Designing a helical minibinder against the flagellar protein FliT

The target was FliT from an unclassified Gilvimarinus: MQEFDWRGIIEQTKEFNKRLRDNAEKGEWDRFGELSLQRDQVLHQLDCPALQTLDESESMALSAEIAALQRQNQTIQAISQRYLADIRQEHQQNRTNNRAINAYHRS

The starting binder had 75 residues: EEEEEEESSSFRPLLRSFLGDLRQLNLEAEALELIQKDPAQFYALLAAAEEEEEEEEEEEDEEDFVERLMRKRKQ

The predicted pose of the binder on its target:
Amino acid sequence: MQEFDWRGIIEQTKEFNKRLRDNAEKGEWDRFGELSLQRDQVLHQLDCPALQTLDESESMALSAEIAALQRQNQTIQAISQRYLADIRQEHQQNRTNNRAINAYHRS
Amino acid sequence: EEEEEEESSSFRPLLRSFLGDLRQLNLEAEALELIQKDPAQFYALLAAAEEEEEEEEEEEDEEDFVERLMRKRKQ
């Protein structure tokens, strides 16, 4: 009988989420990407046949943990989306200026 | 490929949804890293993506902004 430690995978993911949030808050996106790949690999271990033998109680517990992790990830994503929104707004202003210059050159 | 509704007792639909969110976040992080490393390339890709959007009337495909941006990088 294999010991499949899905609770350990959840705990590892929580640790990754804390570090990922810290990197996101500091804007350290290269380190964020490296950590996120590791988190993805750990989470993909949950997509395996060994978990088909979980009883209903453990399956519900796992579902609850995944939902909680998803909510944590959404708070991290809100940070990245704020950064991107600010950058997009700055770009739209620059694009407006560039269109004015380009229209002048169209003569 | 058999699909059953096991919403209350199955974690797999939630895991698949969460992995989808992770993919989206990874794309966003990749775009933000590009801005830090090569902002000129990022803004060139952004401008190209915005031109494609303007060529369509009011309809924007359900494709997310970041997905469209990173698709342009691959072209």
């Amino acid at each position: 009988m294999q010991e499949f430690d899905w609770r350990g995978i959840i705990e590892q993911t929580k640790e990754f989420n804390k570090r990922l949030r810290d990197n996101a808050e500091k804007g350290e996106w290269d380190r964020f990407g490296e950590l996120s790949l590791q988190r993805d690999q750990v989470l993909h271990q949950l997509d395996c046949p060994a978990l088909q033998t979980l009883d209903e109680s453990e399956s519900m517990a796992l579902s609850a943990e995944i939902a909680a992790l998803q909510r944590q990830n959404q708070t991290i994503q809100a940070i990245s989306q704020r950064y991107l929104a600010d950058i997009r707004q700055e770009h739209q202003q620059n694009r407006t200026n560039n269109r004015a210059i380009n229209a002048y050159h169209r003569s | 490929e058999e699909e059953e509704e096991e919403e209350s007792s199955s974690f797999r639909p939630l895991l698949r949804s969460f992995l989808g969110d992770l993919r989206q976040l990874n794309l966003e992080a990749e775009a933000l890293e590009l801005i830090q490393k090569d902002p000129a390339q990022f803004y060139a890709l952004l401008a190209a993506a915005e031109e494609e959007e303007e060529e369509e009337e009011e309809e924007e495909d359900e494709e997310d902004f970041v997905e469209r941006l990173m698709r342009k990088r691959k072209q």

The site was mostly helical. Binder helix 2 ran from target L51, L62 and I66, past target L43 and Q70, to target W29, Y83 and L84. Binder helices 3 and 4 met the target between I87 and R95.

All structures and binding outcomes here were predicted, not measured. Each trial mutated the best binder so far, called the parent sequence, and only improvements were carried forward.

In trial 1, the F18→L and E50→L variant's affinity was predicted to stay level with the parent sequence. L18 kept the ring's contacts with target L43, I66, L69 and Q70 but not N73, suggesting that a smaller hydrophobic group sufficed. L50 traded a hydrogen bond to target H91 and a salt bridge to target R95 for packing against that histidine.

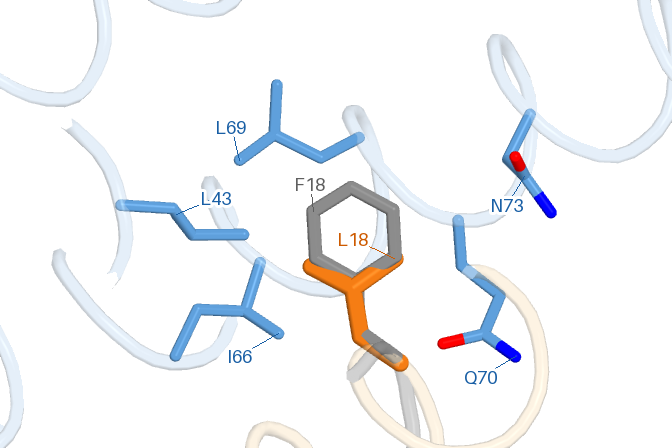
F18→L, with the old side chain gray, the new one orange, and target L43, I66, L69, Q70 and N73 blue. Here and below, any dashes link polar atoms that lie close in one sampled model; the text goes by what most predictions agree on, which may be fewer bonds.

Trial 2 evaluated S17→T and E54→Q, and the modelled binder was about as tight as the parent sequence. T17 lost the hydrogen bond to target Q70, while Q54 exchanged a salt bridge with target R95 for a hydrogen bond to target R99. Neither original interaction seemed essential.

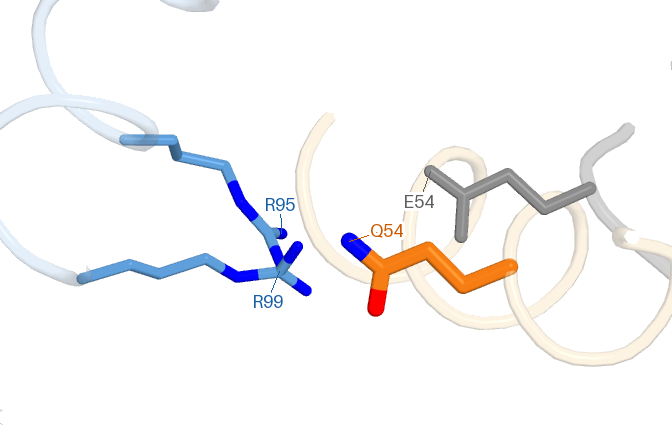
E54→Q near target R95 and R99, with the old binder overlaid on the new pose.

In trial 3, the predicted effect of L15→V and L19→I on binding was a reduction. The shorter V15 no longer reached target L46 and D47, although I19 settled against target H44. Binder F11 and D21 also lost hydrogen bonds, so these beta-branched residues, which suit helices less than leucine does, may have unsettled the segment.

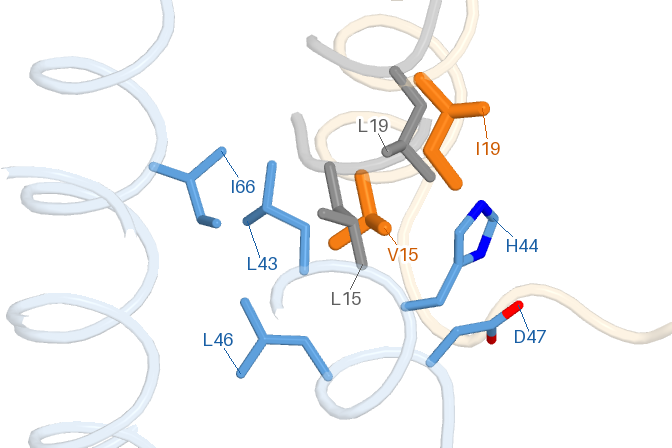
L15→V and L19→I near target L43, H44, L46 and D47.

With E33→Q, K37→R and V66→A in trial 4, binding was expected to be comparable. Q33 added a hydrogen bond to the backbone of target W29, and R37 formed a salt bridge with target D30. Lost packing at binder L25 and A29 may have offset these gains, while A66 gave up only a glancing contact.

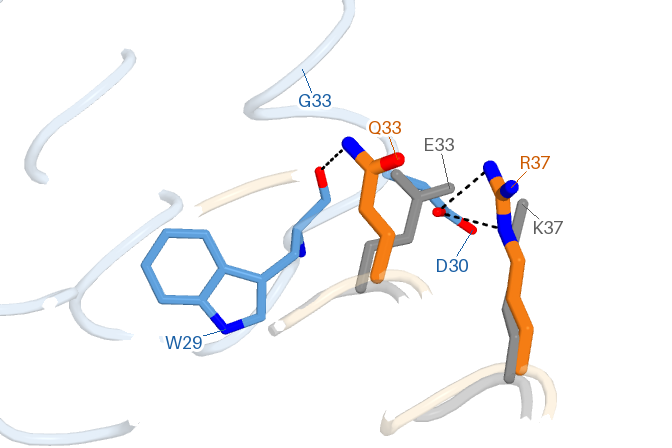
E33→Q and K37→R near target W29, D30 and G33.

In trial 5, the A29→I, F65→H and V66→T variant's predicted affinity sank below that of the parent sequence. I29 touched target W29 and F32, as alanine had, but H65 left target R88 and T66 made no lasting contact. Crowding at binder position 29 or weaker packing by helix 4 could have been responsible.

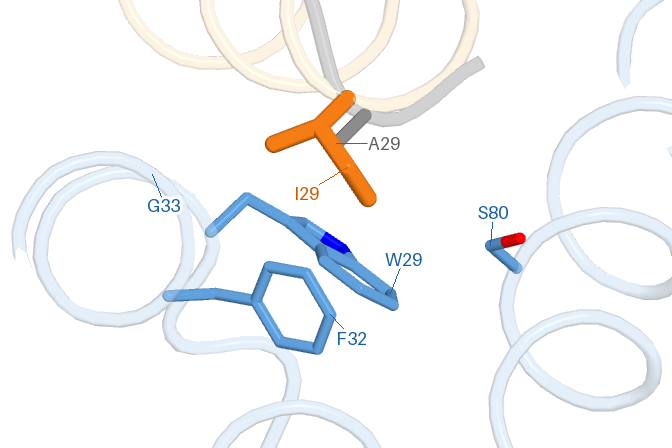
A29→I beside target W29, F32, G33 and S80.

Trial 6 tested R12→W and R68→L, giving a binder computed to be about as tight as the parent sequence. R12 had formed a salt bridge with target D47 and a hydrogen bond to the backbone of target C48. W12 instead leaned on target L51, perhaps an even trade. Binder position 68 stayed off the interface.

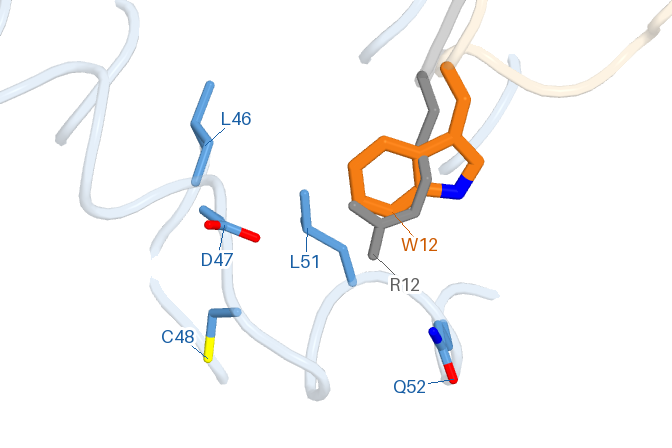
R12→W near target D47, C48 and L51.

In trial 7, the computed effect of F42→Y and Y43→R on binding was neutral. The original rings had rested on target I87 and H91, whereas Y42 only grazed them and R43 had no stable partner. Those ring contacts appeared dispensable here.

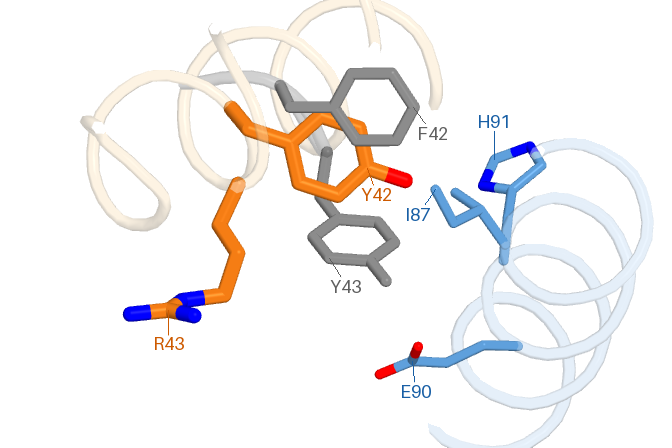
F42→Y and Y43→R near target I87, E90 and H91.

With S8→L, L14→E and L32→K in trial 8, binding was predicted to be far poorer. K32 gained a hydrogen bond to target S80 but put a charge where leucine had nestled among target W29, Y83 and L84. E14 likewise bonded to target S63 while lying against nonpolar target I66. Stripping water from these charges plausibly cost more than the bonds repaid. Binder F11 also shifted, while L8 stayed clear of the target.

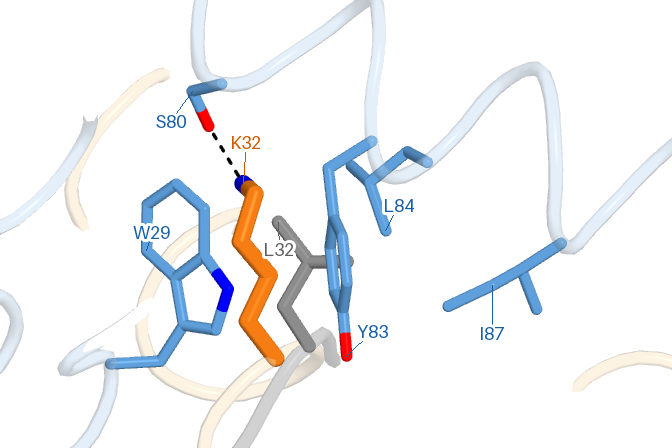
L32→K among target W29, S80, Y83 and L84.

In trial 9, the Y43→F and E50→P variant's modelled affinity fell below that of the parent sequence. F43 still met target H91, but P50 lost the glutamate's links to target H91 and R95. Proline lacks a backbone amide hydrogen and may also have disturbed helix 3.

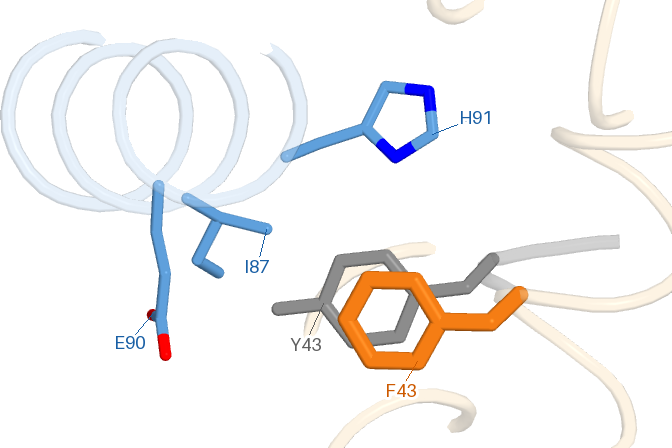
Y43→F near target I87, E90 and H91.

Trial 10 evaluated F18→L and E28→F, and the binder was predicted to be tighter than the parent sequence. E28 had hydrogen-bonded to target Q77, S80 and Q81. F28 lay across all of these and target L84, suggesting that this partly polar surface welcomed a broad nonpolar face. L18 behaved as in trial 1, which pointed toward F28 without isolating it. Both mutations entered the parent sequence.

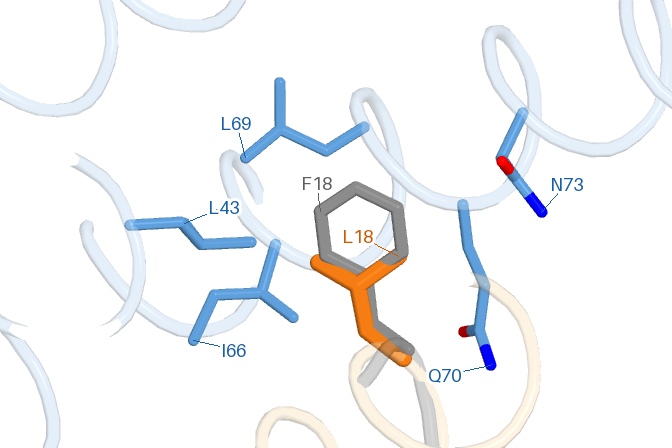
F18→L among target L43, I66, L69, Q70 and N73.

In trial 11, the predicted effect of D21→S and V66→A on binding was a large reduction. S21 kept the hydrogen bond to target Q70 and added one to target N73, while binder S17 lost its bond to target Q70 and binder E50 its salt bridge to target R88. V66→A had been tolerated in trial 4, casting suspicion on D21→S, but the contacts did not explain so large a drop.

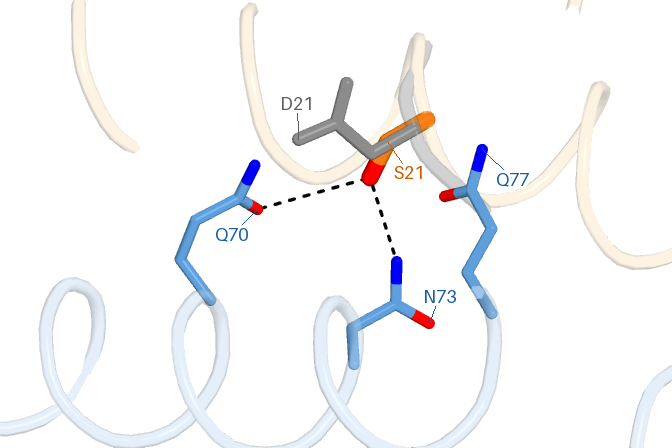
D21→S near target Q70, N73 and Q77.

With A29→V, Y43→R and E62→D in trial 12, binding was expected to be poorer. V29 kept alanine's partners, but neighboring binder F28 lost target Q77 and S80, perhaps displaced by the added bulk. R43 gave up target I87 and H91, although D62 gained a salt bridge with target R88.

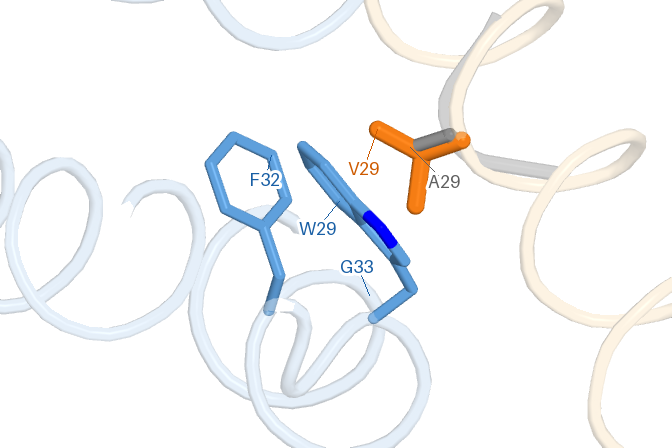
A29→V beside target W29, F32 and G33.

In trial 13, the F11→V, E33→I and Y43→F variant's computed affinity stayed about level with the parent sequence. V11 held target L51 and L62, losing target S63 and I66 but reaching target S59. I33 and F43 kept their predecessors' partners. A smaller hydrophobic residue seemed adequate at binder position 11.

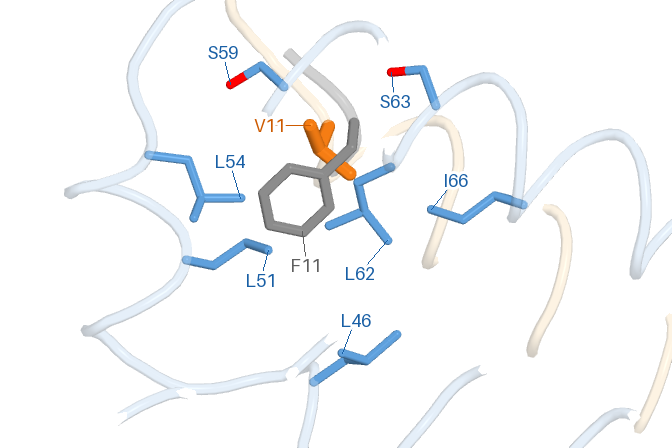
F11→V near target L51, S59, L62, S63 and I66.

Trial 14 tested L18→R and L25→Q, and the binder was predicted to be far looser than the parent sequence. It could not be placed reliably on the target, so its contacts were unknown. L18 had sat against target L43, I66 and L69, and L25 against target F32 and I76, so polar replacements probably disrupted the hydrophobic center of the interface.

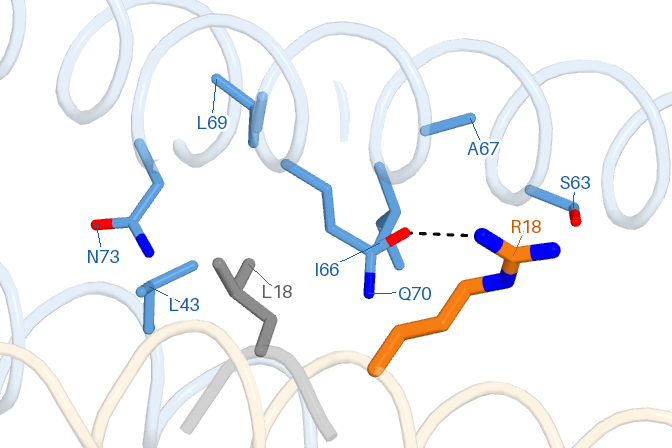
L18→R with target L43, I66, L69 and Q70.

In trial 15, the modelled effect of A29→L, E33→S and Q36→A on binding was a reduction. L29 still met target W29 and F32, but binder L25 and F28 lost some packing, again suggesting crowding. S33 also withdrew from target D30, and A36 lost the hydrogen bond to the backbone of target G27.

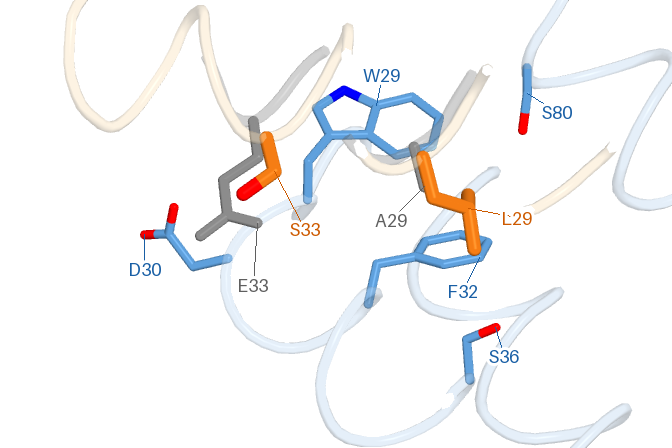
A29→L and E33→S near target W29, D30 and F32.

With N26→E, F28→T and E53→A in trial 16, binding was predicted to be poorer. N26 had hydrogen-bonded to target S36 and D40, whereas E26 brought a like charge close to that aspartate. T28 retained only target S80 from the ring's footprint, and A53 lost the salt bridge to target R88. Each could have contributed.

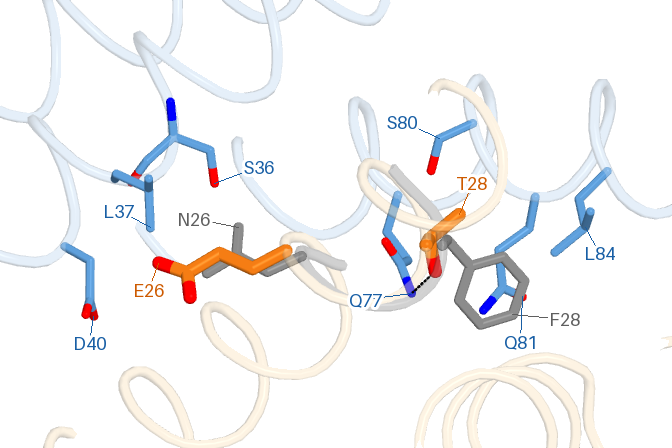
N26→E and F28→T near target S36, D40, Q77, S80 and L84.

In trial 17, the F11→D and L32→M variant's expected affinity dropped below that of the parent sequence. D11 abandoned the patch around target L51 and L62, which had accepted valine but presumably did not suit a carboxylate. M32 kept target W29 and Y83 while exchanging target S80 and L84 for I87.

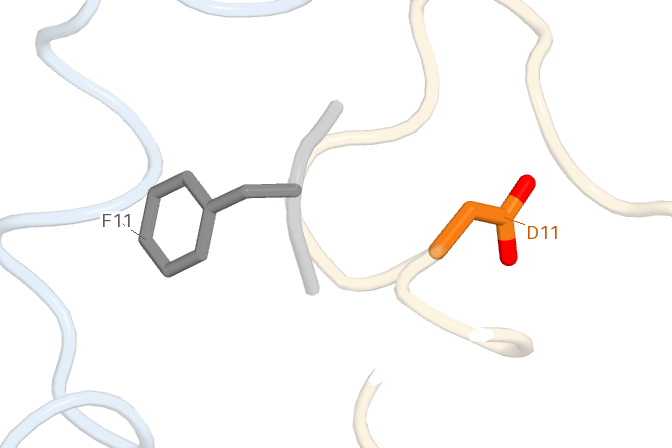
F11→D, with the old binder overlaid on the new pose and no target residue near enough to draw.

Trial 18 evaluated L32→F, E50→L and E60→L, and the modelled binder was tighter than the parent sequence. Binder F32 kept leucine's partners, target W29, S80, Y83 and L84, and its ring may have fitted that aromatic neighborhood better. L50 replaced polar links with packing against target H91 and Q92, while binder position 60, previously unengaged, made a backbone hydrogen bond to target R88. No mutation could be credited alone, and all three entered the parent sequence.

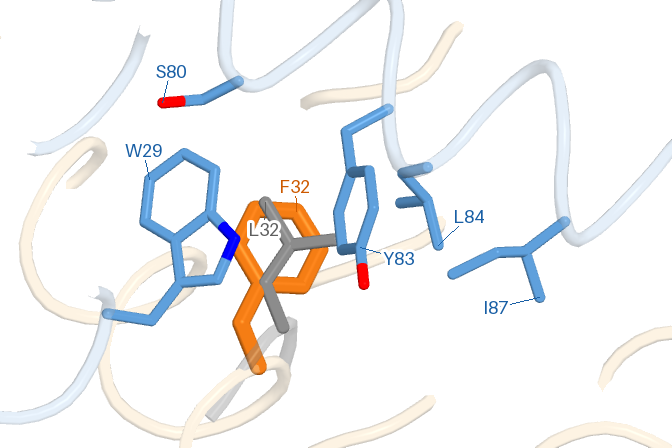
L32→F among target W29, S80, Y83 and L84.

In trial 19, the predicted effect of L14→M, L50→M and F65→Y on binding was a reduction. M14 extended its reach to target I66, A67 and Q70, M50 added target R95, and Y65 stayed on target R88. However, binder N26 lost its hydrogen bond to target D40 and binder E53 its salt bridge to target R88, which may have outweighed the added contacts.

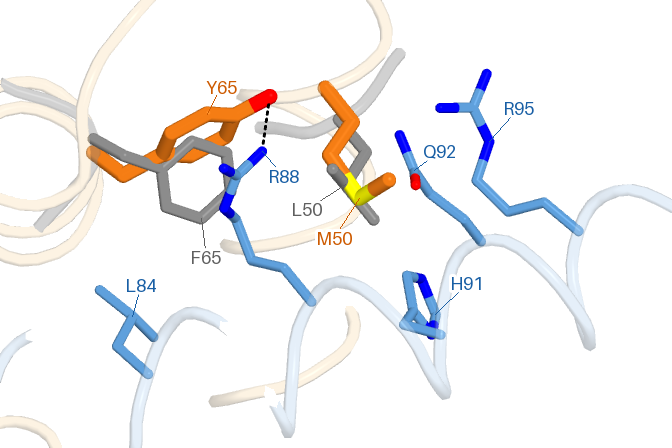
L50→M and F65→Y near target R88, H91, Q92 and R95.

The best design came from trial 18, carried F18→L, E28→F, L32→F, E50→L and E60→L, and was predicted to bind far better than the start: EEEEEEESSSFRPLLRSLLGDLRQLNLFAEAFELIQKDPAQFYALLAAALEEEEEEEEELDEEDFVERLMRKRKQ

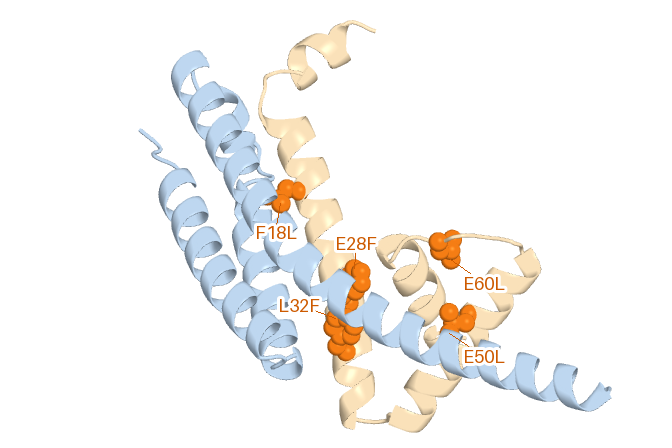
The final complex, with the target pale blue, the binder pale orange and the mutated side chains as orange spheres.

The predictions favored a hydrophobic stripe along binder helix 2: phenylalanine or valine at 11, leucine at 15 and 25, leucine or phenylalanine at 18, and phenylalanines at 28 and 32 against the target surface around S80 and L84. Beside it, they favored keeping binder D21 and N26 as polar partners for target Q70, S36 and D40, and a small alanine at binder position 29. Further along, the best binder set L50 against target H91, and E53, L60 and F65 around target R88. Binder positions 12, 17, 33, 42, 43 and 54 appeared more tolerant.

The predictions disfavored charged or polar residues in the stripe, extra bulk at binder position 29, an acid facing target D40, and proline within helix 3. Because mutations always came in groups, these preferences remained inferences.